# Minibinder mutations against an ImmA/IrrE family metallo-endopeptidase

The target is an ImmA/IrrE family metallo-endopeptidase from Megasphaera.

Target sequence: MNIQMRKNIDRLANTIQDIYHINVPIQDMNEVVQTLGGKINFDSNVIDGKIQKSGNGFNIFLGSQDFNSSRNRFTIAHELGHLFLHMGYKIDLQRWESVNESVYNRLGFSAEESQANEFAAAFLMPAEQFLKQAEITSTDSVLDIPALAEYFHVSQLAAINRAKYLRLISW

Starting binder: KEFKEDKKEGKKQGIQSKLAMRILATLVKDAKEAYKENGQPIDELLDFLSEIFSGFDKDELLKMVEEYM

This is the structural model for those sequences.
Amino acid sequence: MNIQMRKNIDRLANTIQDIYHINVPIQDMNEVVQTLGGKINFDSNVIDGKIQKSGNGFNIFLGSQDFNSSRNRFTIAHELGHLFLHMGYKIDLQRWESVNESVYNRLGFSAEESQANEFAAAFLMPAEQFLKQAEITSTDSVLDIPALAEYFHVSQLAAINRAKYLRLISW
Amino acid sequence: KEFKEDKKEGKKQGIQSKLAMRILATLVKDAKEAYKENGQPIDELLDFLSEIFSGFDKDELLKMVEEYM
Repeated sequence: MNIQMRKNIDRLANTIQDIYHINVPIQDMNEVVQTLGGKINFDSNVIDGKIQKSGNGFNIFLGSQDFNSSRNRFTIAHELGHLFLHMGYKIDLQRWESVNESVYNRLGFSAEESQANEFAAAFLMPAEQFLKQAEITSTDSVLDIPALAEYFHVSQLAAINRAKYLRLISW
Repeated sequence: KEFKEDKKEGKKQGIQSKLAMRILATLVKDAKEAYKENGQPIDELLDFLSEIFSGFDKDELLKMVEEYM
């Protein structure tokens, strides 16, 4: 995925947060999903997250009830990426009307999965706030990845990948 | 969609039309800046817009982009 595509996805994520008044760091992913018109459901048979159209709204299914764990927060944001980018929710009404109410399933390694990952990163860790927080927590120009991960409630791997994308550390 | 969408289902439908228009305006603004700097990204913008506005054909999207440029 090229740099301009990533920038466009990042802008989409931030525009959604702006319009729906979603503050970062997100405190409660369940409240965010409800604000966007969806519901989060526990389903012990779900290994990875999945998303399903439900009338004019949507359902996200997780295999764990801890919706605010760092893993589940990223999984939810990833499914929100599919919702807006690939299912047309609130953006492309023609595509949304054509979406089957059966579960939206994605195979790994697709371009859509890379786009959903970028959306999730930008949604949880907007560039402006990440750069500001990185500056606040840095010591002698060395990033404090654990502090960044804690501030945004994400895994350290997610924070590392975000820092690499934003050119704060080398690949 | 018209501004009337805000009245049918309250803010849900108004947000839908507002979101689409705000995304378009933001992306076109960024295309103007990138075009001034290197003249390259219009095709990448059209590809992205085609993915999220798949109900519009590329000629309609190009026309909308050109109206903002």

Every structure and effect here is a computed prediction, and none has been confirmed by experiment.

## Design 1

In the starting binder, Q16 on helix 1 rests against target K90, and I52 on helix 2 against target L85 and I91. Is predicted binding gained or reduced with Q16E and I52V?

Neither; it is about unchanged, so the start remains the working design. E16 only grazes target K90 and L93, while V52 keeps I91 but gives up L85. The lost contact seems to matter little, unless the mutations offset each other.

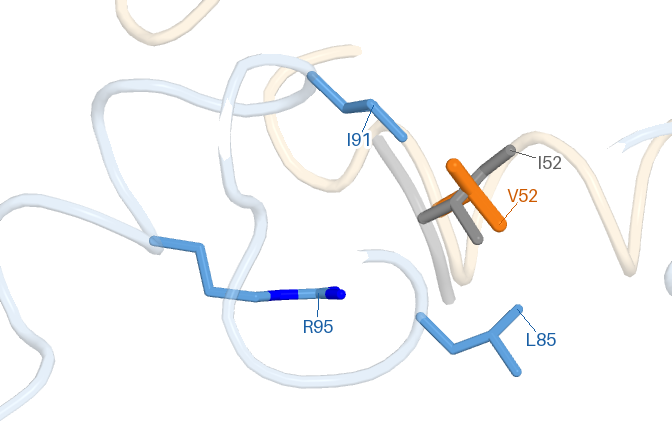
I52V beside target L85, I91 and R95, with the old side chain gray, the new one orange and target residues blue. Dashes in these pictures mark polar contacts in a single prediction; a bond that most other predictions lack is treated as absent in the text.

## Design 2

On binder helix 1, K18 has no lasting target contact, and L27 lies against target R11. Do K18R and L27E give better predicted affinity than the working design has?

No, poorer, and both are dropped. The binder cannot be placed reliably. Glutamate might seem a natural partner for arginine, but this site may need a nonpolar group against R11's hydrocarbon stem.

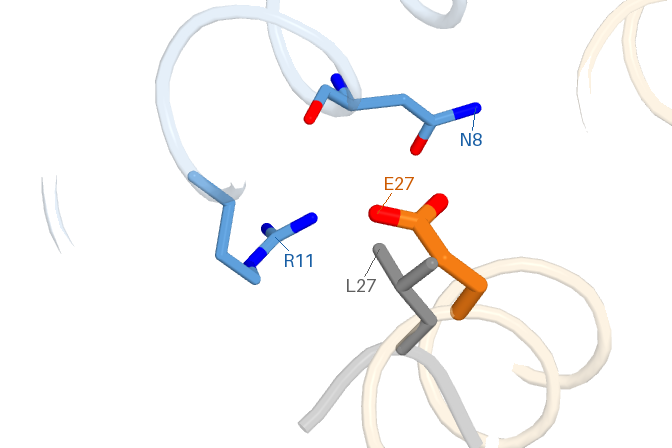
L27E beside target N8 and R11.

## Design 3

On binder helix 2, E44 touches target Q4, and F48 covers target M5, N8 and I9. What do E44V and F48Y do to the modelled interaction?

They loosen it and are discarded. With no trustworthy pose, the cause is uncertain: tyrosine's hydroxyl may suit the largely nonpolar patch poorly, or valine may be too short to reach Q4.

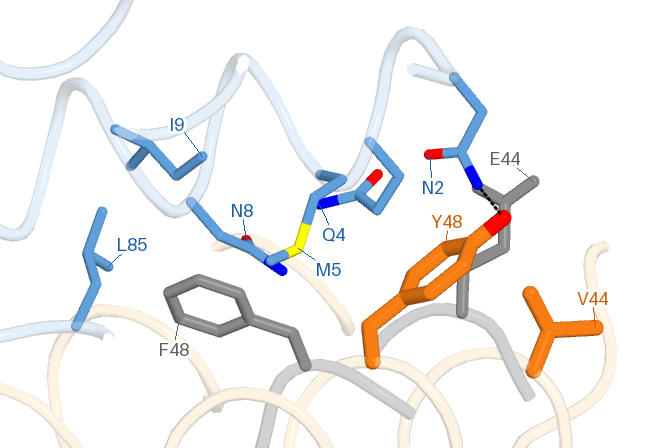
F48Y and E44V with target N2, Q4, M5, N8, I9 and L85.

## Design 4

Binder K12, on helix 1, makes no regular target contact, while F48 sits on target M5, N8 and I9. What is the verdict on K12M with F48L?

Detrimental in the prediction, so neither is kept. The placement is again uncertain. Leucine preserves nonpolar character, which hints that the size or flatness of the ring matters too, although K12M may contribute.

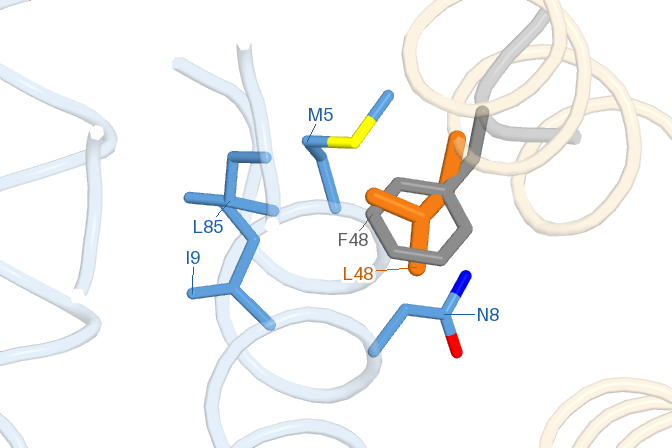
F48L beside target M5, N8, I9 and L85.

## Design 5

Binder L27 touches target R11, and I52 meets target L85 and I91. Do L27F and I52V leave the target bound more firmly in the model?

Yes, far more firmly, and this becomes the working design. F27 spreads across target N8, R11 and L12, V52 brushes L85, I91 and their surroundings, and binder Q16 gains a hydrogen bond to target L93's backbone. The ring's broader coverage is a plausible explanation, since I52V brought no gain in design 1, but neither mutation is tested alone.

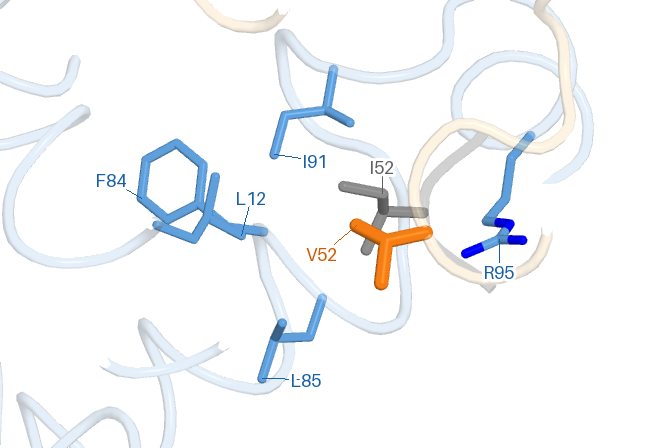
I52V among target L12, F84, L85, I91 and R95.

## Design 6

On binder helix 2, L45 grazes target N8, and E51's backbone hydrogen-bonds to target R95. Is predicted binding gained or reduced with L45S and E51I?

Greatly reduced; the pair is dropped. The binder shifts, with S45 brushing target Q4 and I51 lying against M5 and L85. The bonds from binder positions 51 and 16 to target R95 and L93 disappear. The new nonpolar contacts apparently cannot make up for the displacement.

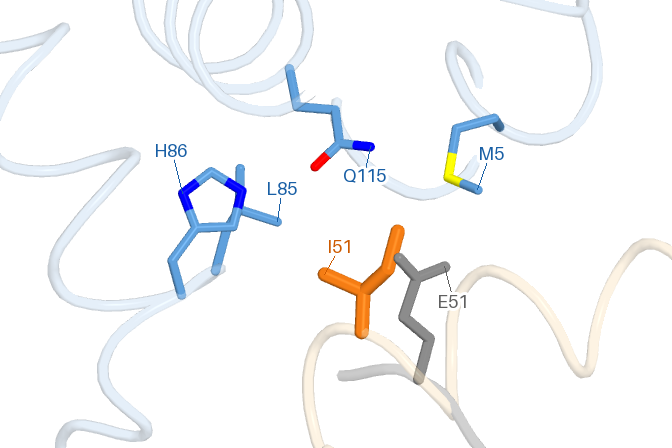
E51I beside target M5, L85, H86 and Q115.

## Design 7

Binder F48 now covers target M5, N8, I9 and L12, and E51 bonds through its backbone to target R95. Do F48S and E51D improve predicted affinity?

No, it is much poorer, and neither stays. No dependable pose emerges. Small, polar serine probably leaves the patch beneath the ring uncovered, though E51D may share the responsibility.

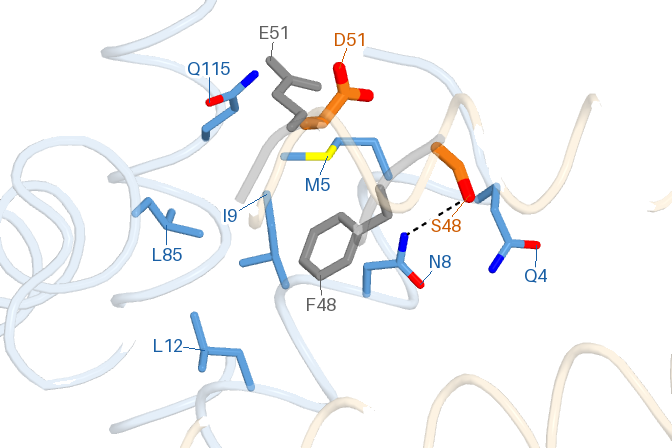
F48S and E51D with target Q4, M5, N8, I9, L12, L85 and Q115.

## Design 8

Binder F27 and F48 both contact target N8 and L12, with F27 also on R11 and F48 on M5 and I9. What do F27V and F48A do to the computed interaction?

They loosen it severely and are set aside. The model finds no convincing placement. Both replacements are nonpolar but small, so the likely problem is lost surface against this target helix.

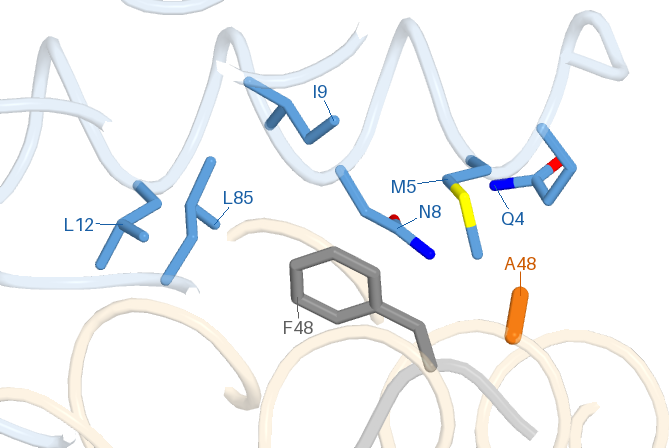
F48A beside target Q4, M5, N8, I9, L12 and L85.

## Design 9

Binder F27 lies across target N8, R11 and L12, while V52 lightly contacts the area around target L85 and I91. What is the verdict on F27M with V52R?

Strongly detrimental, by prediction, so the working design stands. M27 loses target N8. R52 hydrogen-bonds to target Q115, but the bonds from binder Q16 to target L93 and binder G55 to target D92 vanish. A long, charged residue may fit badly in valine's mostly nonpolar surroundings.

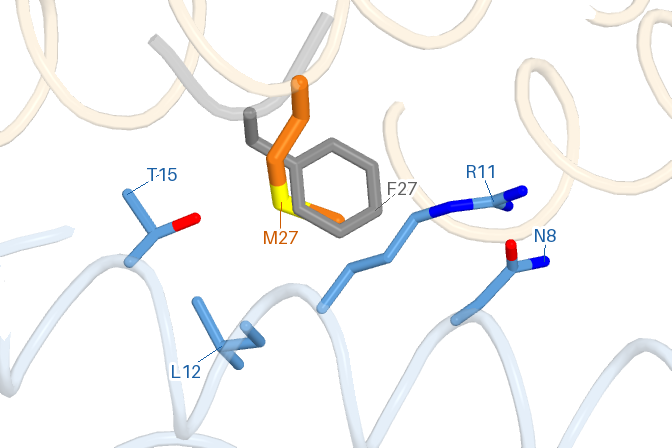
F27M beside target N8, R11, L12 and T15.

## Design 10

On binder helix 1, Q16 touches target D92 and hydrogen-bonds to L93's backbone, while S17 has no stable contact. Do Q16E and S17E leave the target more firmly bound in the model?

Yes, more firmly, making this the working design. The hydrogen bond goes, but both glutamates lie against target L93, and binder I23 gains target I16. Their hydrocarbon stems may help cover L93, though the individual contributions are unresolved.

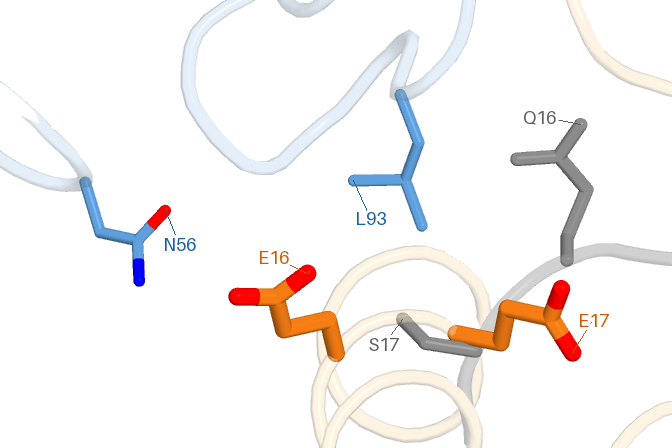
Q16E and S17E near target N56 and L93, with the old binder laid onto the new pose.

## Design 11

On binder helix 1, K12 skims target N56, and Y35 hydrogen-bonds to target Q4 and N8. Is predicted binding gained or reduced with K12N and Y35R?

Sharply reduced, and both are discarded. The pose becomes unreliable. Arginine can donate hydrogen bonds, but it may not reproduce those of tyrosine's rigidly held hydroxyl; K12N could also play a part.

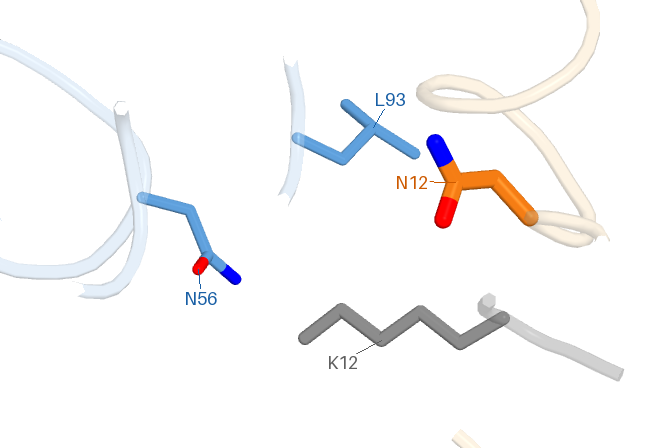
K12N near target N56 and L93, with the variant laid onto the earlier design's pose.

## Design 12

Binder I23, on helix 1, nestles among target I16, I19, K90 and I91, and E44 meets target Q4. Do I23L and E44D offer better predicted affinity?

No, far poorer, so neither carries forward. L23 loses target I91 but keeps the rest, and D44 still reaches Q4. Isoleucine's branching may fit this hollow better, although such modest contact changes do not fully explain so large a drop.

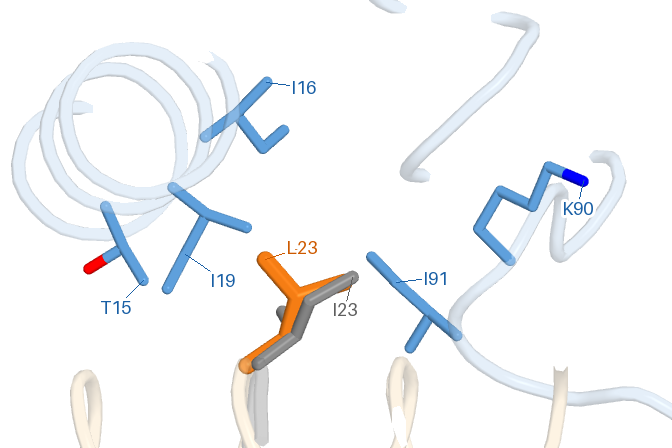
I23L among target T15, I16, I19, K90 and I91.

## Design 13

Binder E44 touches target Q4, and F53, in the loop after helix 2, rests on target L12 and I91. What do E44F and F53R do to the modelled interaction?

They loosen it greatly and are dropped. No reliable pose is found. Arginine probably brings an unwelcome charge between nonpolar residues, and a bulky ring may crowd Q4.

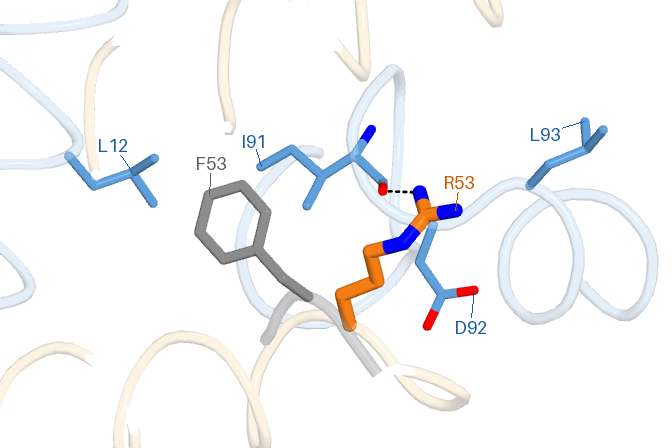
F53R beside target L12, I91, D92 and L93.

## Design 14

Binder D30, on helix 1, touches target R11 and sits near the like-charged target D18; E51's backbone bonds to target R95. What is the verdict on D30S with E51K?

Neutral in the prediction, and the working design stays. S30 still touches R11, and removing the charge near D18 brings no evident benefit. K51 keeps the R95 bond, which plausibly survives charge reversal because it uses the backbone.

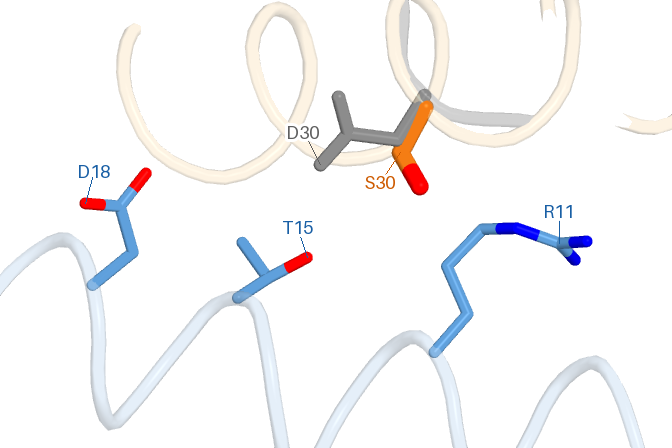
D30S beside target R11, T15 and D18.

## Design 15

Binder E16 lies against target L93, and L45 just reaches target N8. Do E16S and L45V leave the target more firmly bound in the model?

No, much less firmly; both are set aside. The new residues keep those contacts, and binder V52 and F53 gain some, but binder E17 loses target L93 and I23 loses target I16 and K90. Since design 6 also shrinks L45 and fares badly, this leucine may support the binder's own helix arrangement.

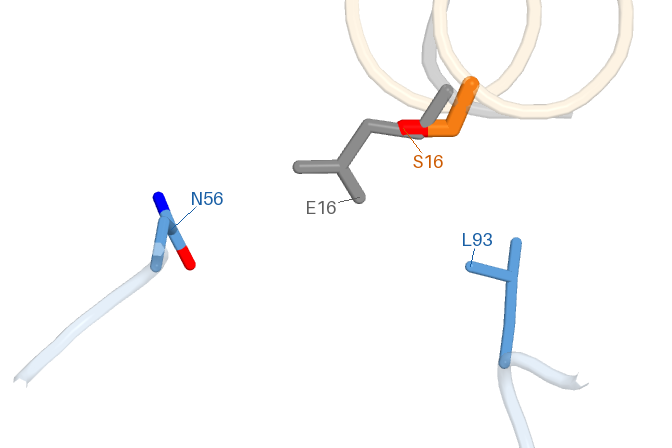
E16S near target N56 and L93.

## Design 16

Neither binder N38, on helix 1, nor M64, on helix 3, makes sustained contact with the target. Is predicted binding gained or reduced with N38Q and M64V?

Gained, and this becomes the working design. Q38 and V64 also lack steady target contacts, so the interface does not explain the gain. An indirect effect on the binder's fold is possible.

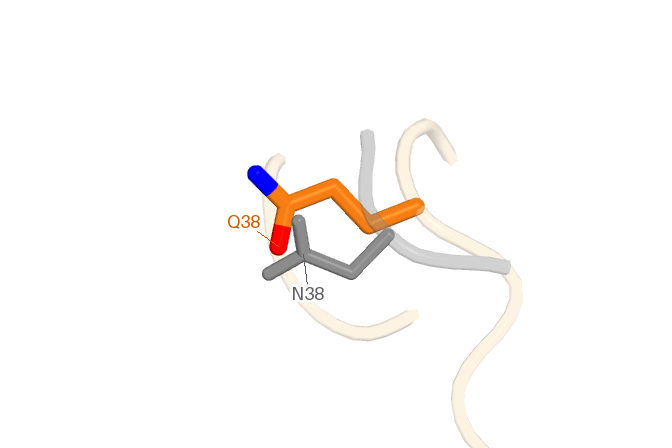
N38Q, with no target residue close enough to be drawn.

## Design 17

On binder helix 1, F27 covers target N8, R11 and L12, and A34 grazes R11. Do F27M and A34R give better predicted affinity?

No, much poorer, and neither is kept. M27 trades target N8 for T15, and R34 puts a positive charge near target R11. Binder D30 gains a salt bridge to R11, but binder Q40 loses its hydrogen bond to target Q4. Both charge repulsion and loss of the ring could be responsible.

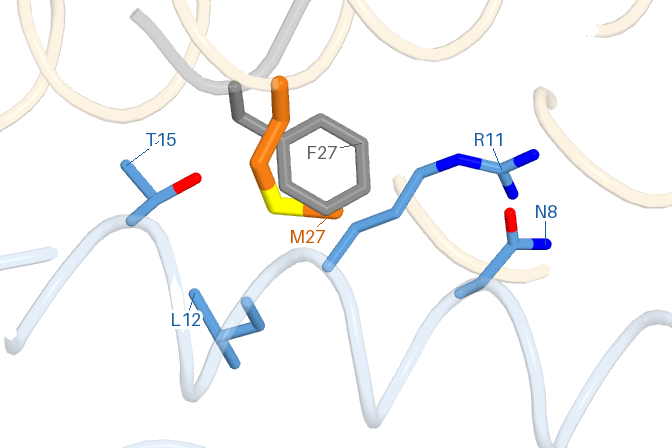
F27M beside target N8, R11, L12 and T15.

## Design 18

Binder F48 rests on target M5 and N8, and V52 lightly touches the region around target L85 and I91. What do F48N and V52Y do to the computed interaction?

They loosen it markedly and are discarded. N48 only skims target Q4 and N8, and Y52 brushes M5 and Q115. Binder E17, A20 and E44 lose contacts too. Moving the aromatic ring one helical turn along apparently cannot replace its fit at position 48.

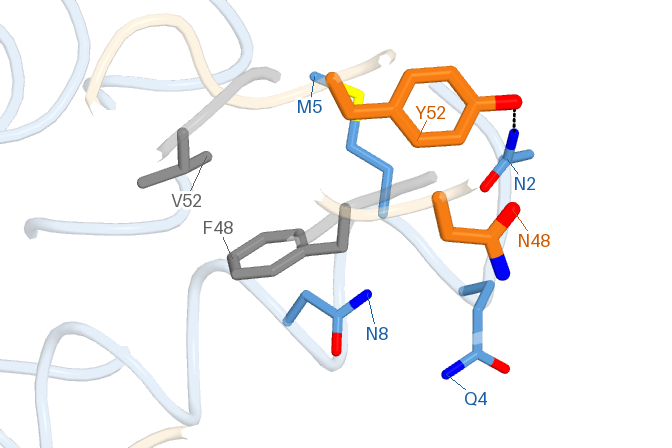
V52Y and F48N with target N2, Q4, M5 and N8, the old binder laid onto the new pose.

## Design 19

On binder helix 1, L19 leans on target K90, and A31 on target R11. What is the verdict on L19M with A31L?

Detrimental, as predicted by the model, so both are dropped. M19 hardly reaches K90, while L31 adds target N8. Despite other new contacts, binder E16 and E17 lose target L93. The extra bulk at position 31 may nudge the helix out of place.

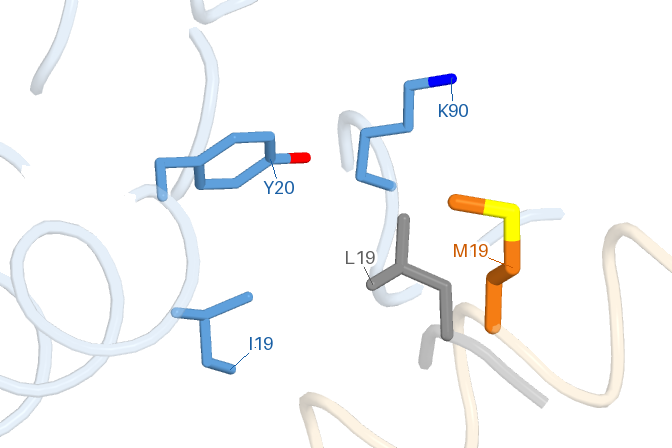
L19M beside target I19, Y20 and K90.

## What the target wants from a binder

Design 16 is the best overall, with a confidently modelled interface and much stronger predicted binding than the start. It carries Q16E, S17E, L27F, N38Q, I52V and M64V.

Final binder: KEFKEDKKEGKKQGIEEKLAMRILATFVKDAKEAYKEQGQPIDELLDFLSEVFSGFDKDELLKVVEEYM

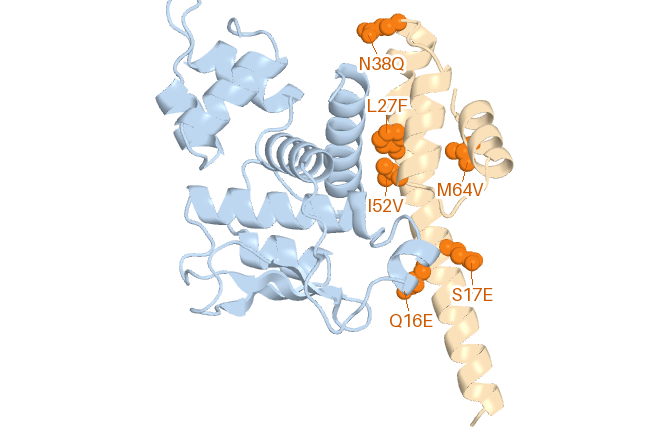
The whole final complex, with the target pale blue, the binder pale orange and side chains that differ from the start as orange spheres.

The predictions favor a nonpolar center, although the paired mutations make each position's role an inference. Phenylalanine suits binder position 27 against target N8, R11 and L12, position 48 against M5 and N8, and position 53 against L12 and I91. Isoleucine suits position 23, among target I16, I19, K90 and I91, and a compact nonpolar residue suits position 52.

Around that center, the predictions favor glutamates at binder positions 16 and 17 beside target L93, and leucines at 19 and 45. Binder Y35 and Q40 supply hydrogen bonds to target N8 and Q4, with E44 also against Q4. Binder E51, S54 and G55 bond to the target's D92 and R95 region, largely through backbone atoms. Positions 30 and 51 tolerate serine and lysine together.

The changes to avoid, by these predictions, are replacing the phenylalanines, putting charge at 27, 52 or 53, shrinking L45, and adding bulk or positive charge near target R11 at 31 or 34.